# A minibinder against a BadM/Rrf2 family regulator

The target, a BadM/Rrf2 family transcriptional regulator from Acetobacterium: MKVTSGVEQAVCILLMLASQQDGQPLKSITLSKRLQVSDSYLKKILRKLVVGGLINSNASKTGGFTLAKPDEAITLLDVFEAIEGSEPFFVPSNLVEKVFLMPETIEKNKNAVRNVISEAEALFKDSLKKCKLKQLRYYDQNNIPGVVDWNAIVENELVLKGGDTLAKK

The starting binder, 86 residues long: SNLTILELLAGIRANFTALGKTDDDDEKDKAASGAGPYLRAALAKLEEKGQPDNAKALKTKVTSQDLDSHDMEPVFKVLDEIAANQ

Computed backbone of the complex, before any changes:
């Protein structure tokens, strides 16, 4: 198992949703353009976040996404599990018992390996659980969370890309 | 939610069935969006009814399911196991 770019992209998606002005839904095109990924790839990540319970999808044709939980209730562990799954890192099989003839030694060493991997997994997950999404947000000098209208920024970028003169931000 | 555990599991099954039947992104998005609320409610109700092992098993299988697969039997199996224990 490793932390993939999908986890990093999911954190960015959630931070954009958390910072969106007035909690307005973000459209998938806003997210895909800002993240510079294809719509198809983005939709696969969004489905995992919806099924994982971290975002809501608007069922209407206008679409859009919002956080399903406050940013203090979402951890990096929640994001990791939504993207990579919640299964244990090590799921033993019967292969060693079929290959080797010393069952008591095999079982002892298999349990030792399982225990080492389980301890490392617990430490990894405990570390991720301590990091709240709220802690990753931008705060100004007055400790006020940054707010952005992402739909407007991306809409202006699309107009500039299809037009000519760059409008100053 | 006013729905029973069995009704919530049926809602999850219907949406994962729809997910497995299609390669169309819009249809997959619709099915995933339909499944999410049933899953959240089912997990909450399983905890409320004192069934945290069932909630963990359900969450584990659903979040580990390959959503691009046509084979949703791993999810259906866990739904059936939980339903049998109600």
């Amino acid at each position: 198992m490793k932390v993939t770019s999908g986890v990093e992209q999911a954190v960015c998606i959630l931070l954009m949703l958390a910072s969106q002005q007035d909690g307005q839904p973000l459209k998938s095109i806003t997210l895909s353009k800002r993240l510079q990924v294809s719509d198809s790839y983005l939709k696969k990540i969004l489905r995992k976040l919806v099924v994982g319970g971290l975002i809501n999808s608007n069922a209407s044709k206008t679409g859009g996404f919002t956080l399903a939980k406050p940013d203090e209730a979402i951890t990096l562990l929640d994001v990791f599990e939504a993207i990579e799954g919640s299964e244990p890192f090590f799921v033993p099989s019967n292969l060693v018992e079929k290959v080797f003839l010393m069952p008591e030694t095999i079982e002892k060493n298999k349990n030792a390996v399982r225990n080492v991997i389980s301890e490392a997994e617990a430490l990894f997950k405990d570390s991720l659980k301590k990091c709240k999404l709220k802690q990753l947000r931008y705060y100004d000098q007055n400790n006020i969370p940054g707010v952005v209208d992402w739909n407007a920024i991306v809409e202006n970028e699309l107009v500039l890309k299809g037009g000519d003169t760059l409008a100053k931000k | 939610s006013n729905l029973t555990i069995l009704e919530l599991l049926a809602g999850i099954r219907a949406n994962f069935t729809a997910l497995g039947k299609t390669d169309d992104d819009d249809e997959k998005d619709k099915a995933a969006s339909g499944a999410g609320p049933y899953l959240r409610a089912a997990l909450a109700k399983l905890e409320e009814k004192g069934q945290p092992d069932n909630a963990k098993a359900l969450k584990t299988k659903v979040t580990s399911q390959d959503l691009d697969s046509h084979d949703m039997e791993p999810v259906f199996k866990v739904l059936d196991e939980i339903a049998a224990n109600q």

The site centres on a target helix that presents basic Lys43, Lys44, Arg47 and Lys48 alongside nonpolar Leu46 and Val51. Strand residues Ser57 and Phe65 lie nearby, and the stretch from Glu81 to Glu87 adds an acidic edge. The binder meets this surface with its second and third helices and the loop after the third.

Every structure and outcome here is a computed prediction, not an experimental result. Each design makes one swap in the working design, the best so far, and is compared with it.

## Around the basic helix

Asp29Met replaces an aspartate in the binder's second helix that forms salt bridges with target Lys43 and Arg47. Predicted binding after the swap is much stronger, and Met29 enters the working design. The methionine lies against both basic residues and reaches target Leu46, Ser57 and Phe65. Burying this largely nonpolar patch probably repays the lost charge pairs.

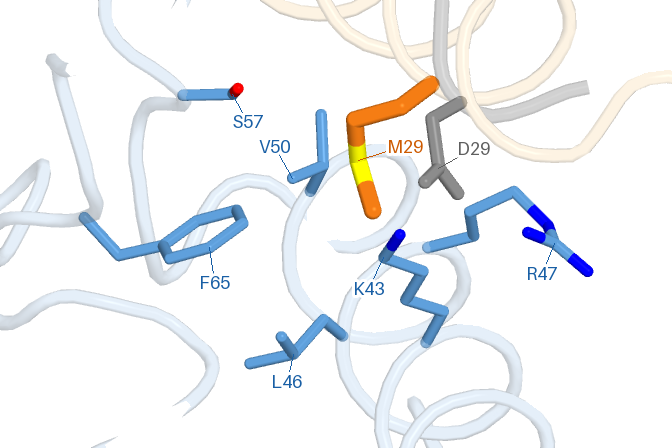
Asp29Met, with the old side chain gray, the new one orange, and target Lys43, Leu46, Arg47, Ser57 and Phe65 blue. Here and below, any dashes link polar atoms that lie close in one sampled model; the discussion ignores those that don't recur across predictions.

Asp68Trp changes a binder loop residue that pairs with target Lys44 and Arg47. In silico, it should sharply lower affinity, so Asp68 stays. No reliable bound arrangement emerges, which leaves lost charge and added bulk as possible causes only.

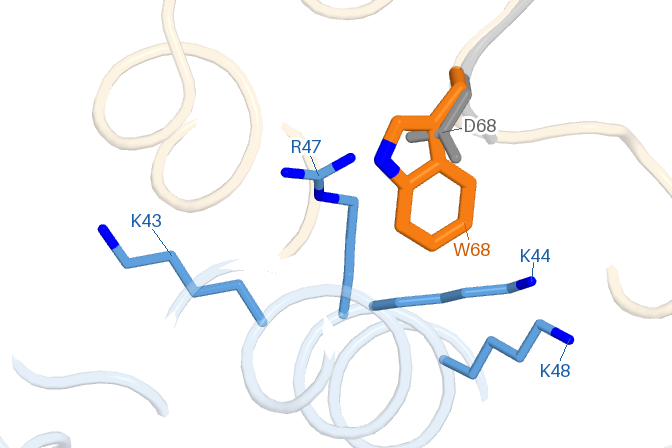
Asp68Trp beside target Lys43, Lys44, Arg47 and Lys48.

## The acidic edge and the Arg47 face

Ser64Trp, in the binder's third helix, replaces a serine that hydrogen-bonds to target Glu87. Binding-wise, the variant is predicted to be impaired, and it is set aside. The ring rests on Glu87 without the hydrogen bond. That loss seems to outweigh a salt bridge gained between binder Lys61 and the same glutamate.

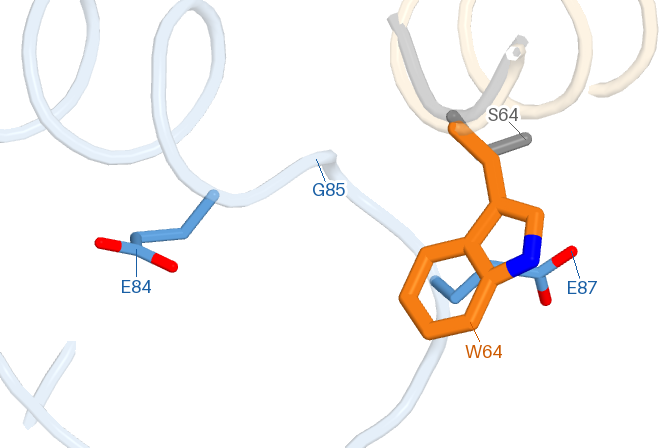
Ser64Trp near target Glu84, Gly85 and Glu87.

Ala32Asn enlarges a small residue of the binder's second helix that sits against target Arg47. Once it is introduced, the modelled interaction weakens greatly, and Ala32 is kept. The asparagine hydrogen-bonds to Arg47 and touches target Val51, but binder Asp25 and Asp26 lose their salt bridges and Met29 parts from target Lys43. The larger side chain probably unsettles its neighbours' fit.

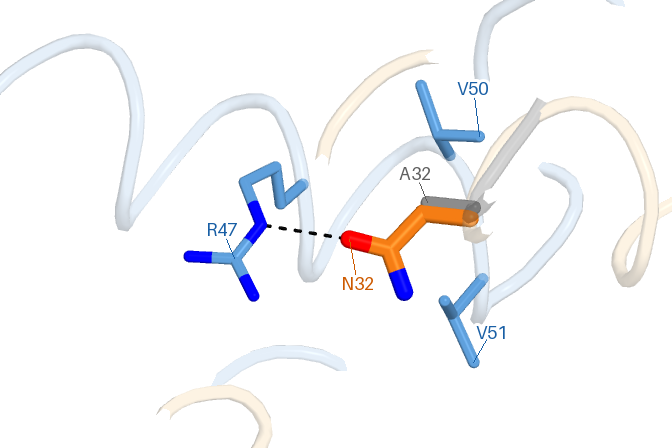
Ala32Asn with target Arg47, Val50 and Val51.

Thr60Ile alters a binder residue in the third helix that touches target Ser86 and Glu87. The predicted effect on binding is a probable wash, and Thr60 remains. Isoleucine keeps only the Glu87 contact, suggesting that neither the threonine hydroxyl nor its contact with Ser86 contributes much.

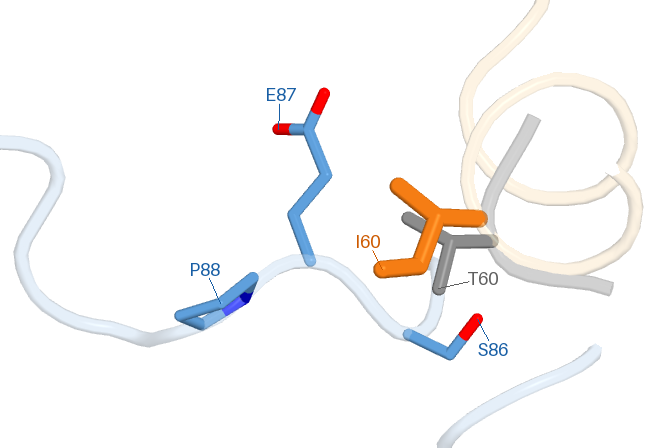
Thr60Ile beside target Ser86, Glu87 and Pro88.

## Facing Lys43, Lys44 and Arg47

Asp68Arg reverses the charge of the binder residue that bridges target Lys44 and Arg47. In this variant, the binder's computed hold is far weaker, and the swap is dropped. Arginine still touches Lys44, but both salt bridges are gone and two positive charges now sit close together. Repulsion likely compounds the lost attraction.

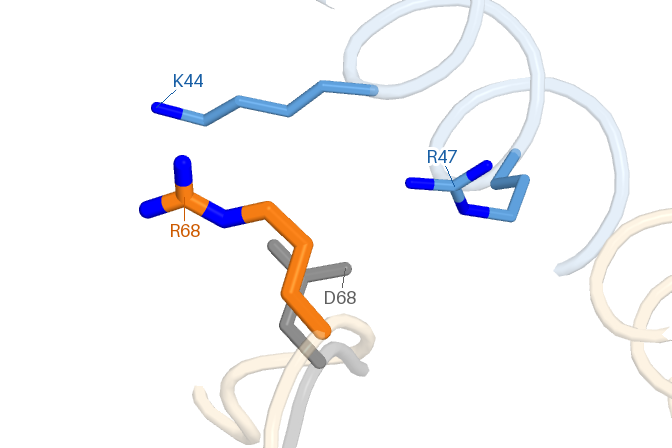
Asp68Arg with target Lys44 and Arg47.

Asp25Glu lengthens an acid in the binder's second helix that touches target Lys43 and pairs with Arg47. Predicted binding afterwards is about the same, so Asp25 stays. Glutamate preserves the salt bridge, apparently the feature that matters, although the Lys43 contact lapses and binder Lys28 brings its like charge near Arg47.

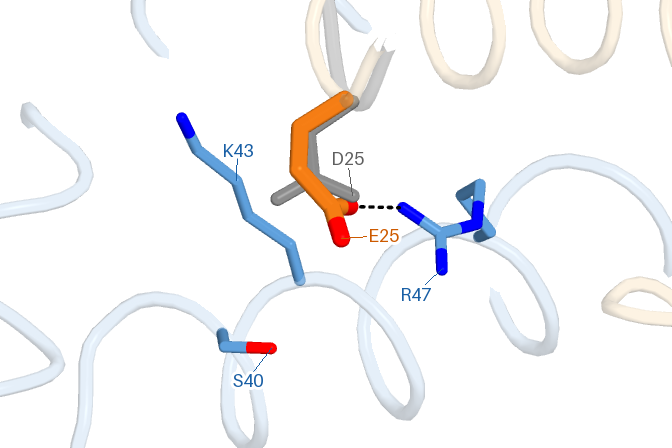
Asp25Glu near target Ser40, Lys43 and Arg47.

Asp25Ala instead removes the carboxylate that pairs with target Arg47. In silico, this should lower affinity, and it is not carried forward. Alanine only grazes target Lys43 and Arg47. Taken with the glutamate design, this suggests that charge counts for more here than exact length.

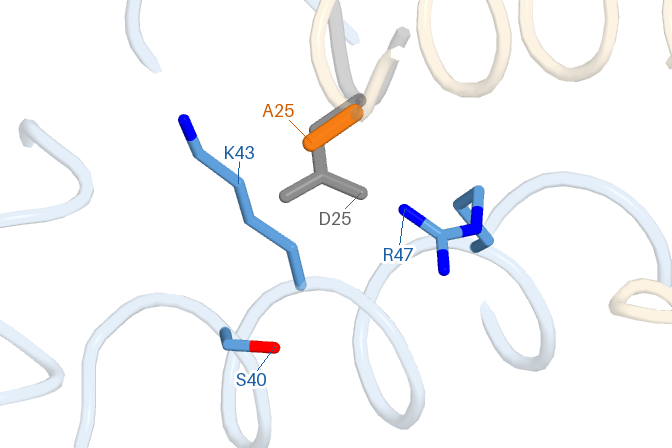
Asp25Ala near target Ser40, Lys43 and Arg47.

Met29Trp puts a double ring where the binder's methionine meets target Lys43, Leu46, Arg47, Ser57 and Phe65. In predicted binding, the variant is severely impaired, and Met29 stays. The complex cannot be modelled with confidence, so the new contacts are unknown. A patch that accepts a flexible chain may lack room for a rigid indole.

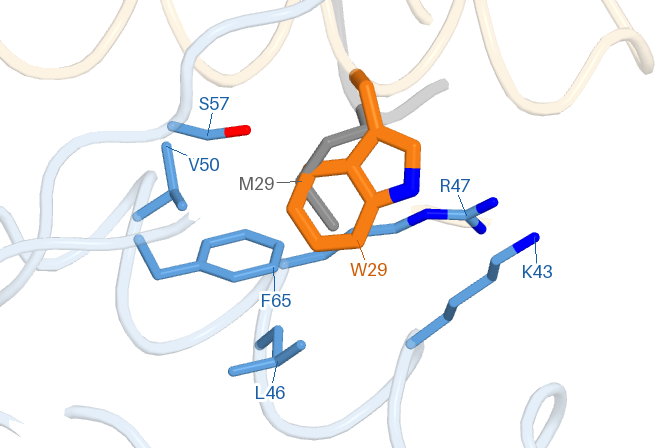
Met29Trp among target Lys43, Leu46, Arg47, Ser57 and Phe65.

## The flanking loops and the nonpolar surface

Ser64Tyr moves the binder hydroxyl that bonds to target Glu87 onto the far end of a ring. With this swap, the interaction is expected to weaken, and serine is retained. Like tryptophan, tyrosine leans on Glu87 without a hydrogen bond, while binder Lys61 gains a salt bridge to it. Packing again seems a poor substitute for a direct polar link.

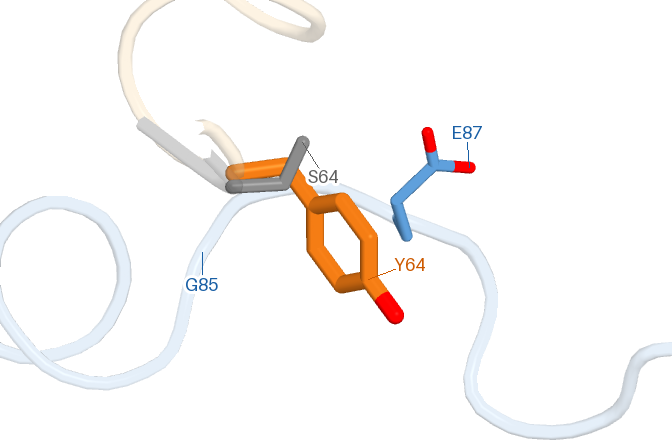
Ser64Tyr beside target Gly85 and Glu87.

Arg40Leu replaces an arginine in the binder's second helix that only brushes target Gly53, Asn56 and Ala68. The prediction is for little change in binding, and the working design stands. Leucine settles against Gly53, probably exchanging one marginal contribution for another.

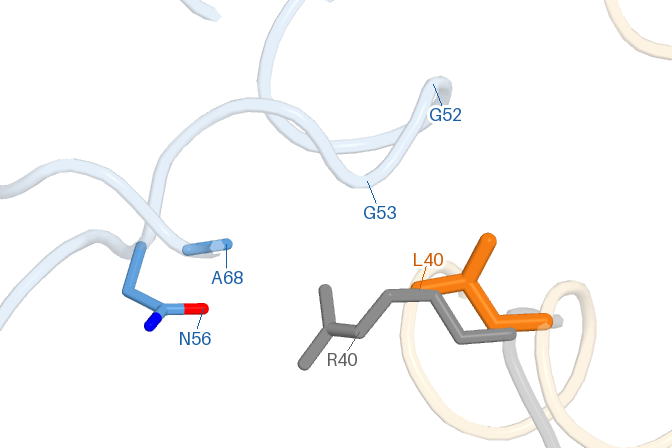
Arg40Leu with target Gly52, Gly53, Asn56 and Ala68.

Met29Gln puts a polar side chain of similar length where the binder covers the patch around target Leu46 and Phe65. The binder's modelled hold is weaker, so methionine is kept. Glutamine retains only the Phe65 contact, though binder Phe16 now reaches target Val51. Length alone appears insufficient without nonpolar character.

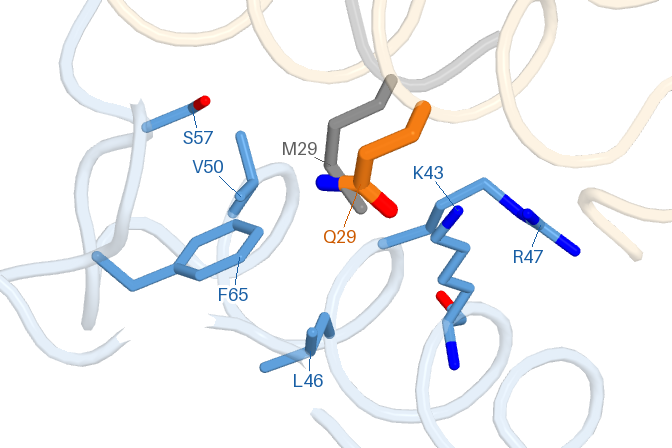
Met29Gln among target Lys43, Leu46, Arg47, Ser57 and Phe65.

Leu67Ile reshapes a binder loop residue lying against target Arg47, Lys48 and Val51. Binding after the swap is predicted to be weaker, and Leu67 stays. Isoleucine touches both basic residues but misses Val51. Branching next to the backbone may suit this loop less well, so the missing contact need not be the cause.

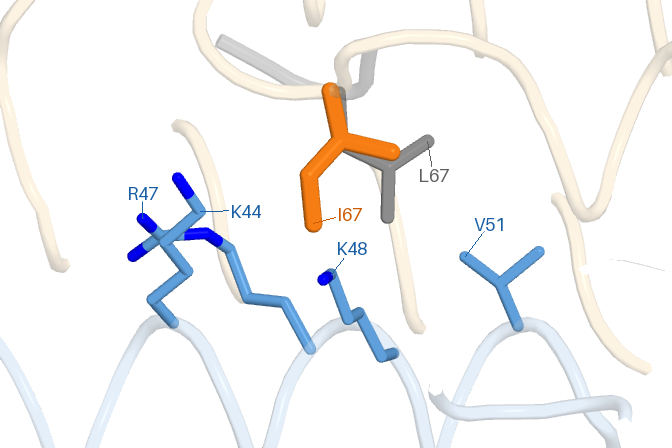
Leu67Ile beside target Lys44, Arg47, Lys48 and Val51.

Ser64Lys puts a positive charge in place of the binder serine bonded to target Glu87. Binding-wise, the variant is computed to be essentially unchanged, and it is not adopted. Lysine lies along Glu87 and forms a salt bridge with it. Unlike the aromatic residues, it replaces one polar link with another, which plausibly explains the even trade.

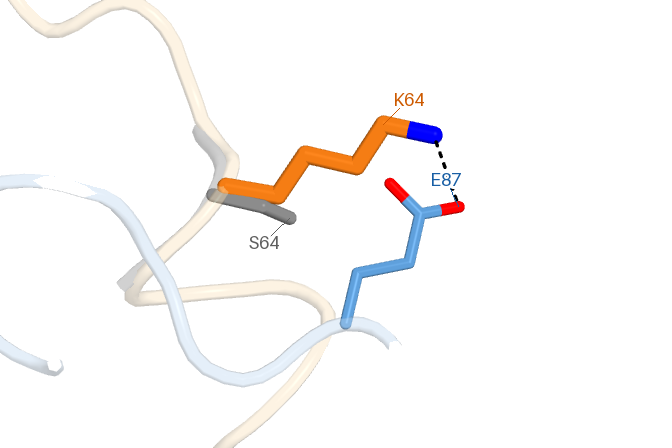
Ser64Lys with target Glu87.

Arg40Gln substitutes a shorter, neutral amide for the binder arginine that skims target Gly53, Asn56 and Ala68. Once it is introduced, the predicted interaction strengthens, and Gln40 joins Met29 in the working design. Glutamine touches Gly53 and hydrogen-bonds to the backbone of target Val51 and Gly52. These bonds, which a leucine side chain cannot make, probably explain the gain. It comes even though binder Leu67 loses touch with Val51 and binder Lys28 nears the like charge of target Arg47.

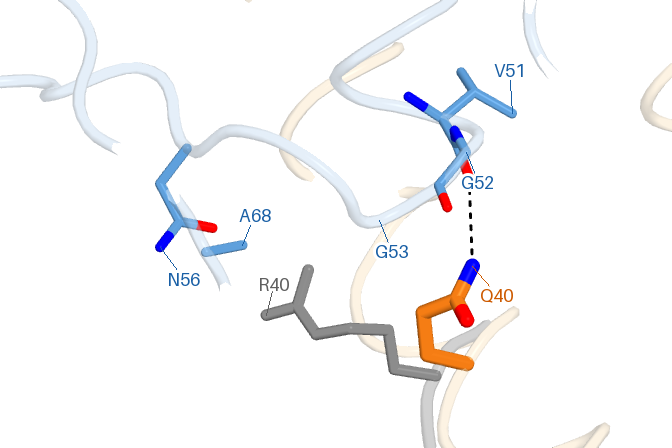
Arg40Gln with target Val51, Gly52, Gly53, Asn56 and Ala68.

## The side chains surrounding Arg47

Leu67Tyr enlarges the binder loop residue that now touches only target Arg47 and Lys48. For modelled affinity it is a probable wash, and leucine remains. Tyrosine keeps both contacts and recovers target Val51. The position seems to have room for a ring, but reaching Val51 brings no evident benefit.

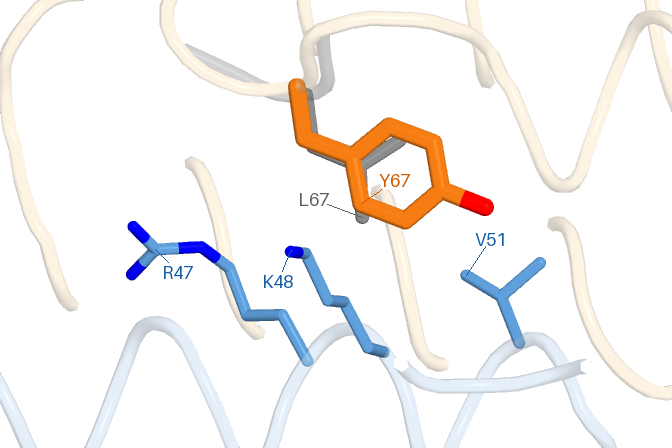
Leu67Tyr beside target Arg47, Lys48 and Val51.

Asp68Tyr puts a neutral ring in place of the binder acid paired with target Lys44 and Arg47. In this variant, the binder's predicted hold is much weaker, and Asp68 is retained. Tyrosine contacts both residues without salt bridges, and binder Lys28 no longer sits close to the charge of Arg47. Since neutral and positive replacements all fare badly, the negative charge is probably what matters.

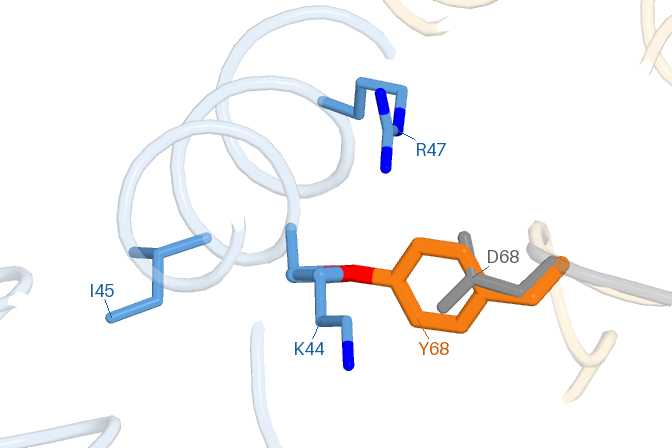
Asp68Tyr with target Lys44, Ile45 and Arg47.

Lys28Tyr replaces a lysine in the binder's second helix that rests against target Arg47, with their positive charges close together. In silico, it should greatly lower affinity, so Lys28 stays. Tyrosine still touches Arg47, and binder Asp25 gains a salt bridge to target Lys43. However, binder Asp26 loses its bridge to Lys43, Met29 loses contact with that lysine, and binder Ala32 parts from Arg47. The rearrangement likely costs more than relieving the repulsion saves.

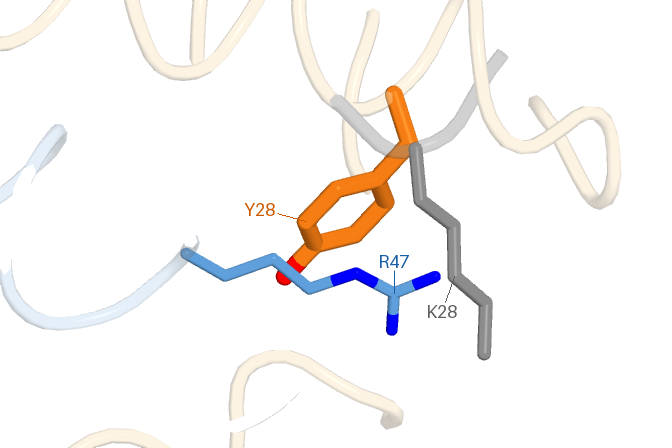
Lys28Tyr beside target Arg47.

## The interface as a whole

The best design overall carries Asp29Met and Arg40Gln. Its interface is modelled with confidence, and it is predicted to bind far better than the starting binder.

Its sequence: SNLTILELLAGIRANFTALGKTDDDDEKMKAASGAGPYLQAALAKLEEKGQPDNAKALKTKVTSQDLDSHDMEPVFKVLDEIAANQ

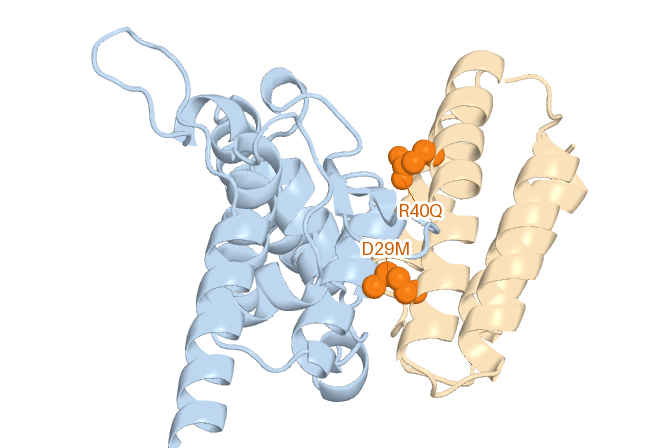
The final complex, with the target pale blue, the binder pale orange, and the side chains from Asp29Met and Arg40Gln as orange spheres.

The predictions favor a binder that combines a flexible nonpolar anchor with acids facing the target's basic helix. Binder position 29 is best served by methionine, which reaches target Leu46 and Phe65. Position 68 calls for aspartate opposite target Lys44 and Arg47, and position 25 accepts either acid opposite Arg47.

At the margins, the predictions favor direct polar links: glutamine at binder position 40 for the backbone of target Val51 and Gly52, and serine or lysine at 64 for target Glu87. Binder position 60 tolerates threonine or isoleucine, while 67 prefers leucine or tyrosine to isoleucine.

They disfavor removing the binder's negative charge at 25 or 68, placing aromatic bulk at 28, 29 or 64, and enlarging Ala32 to asparagine. Around target Arg47 especially, a swap is best judged by what happens to the neighbouring contacts as well as by those it makes itself.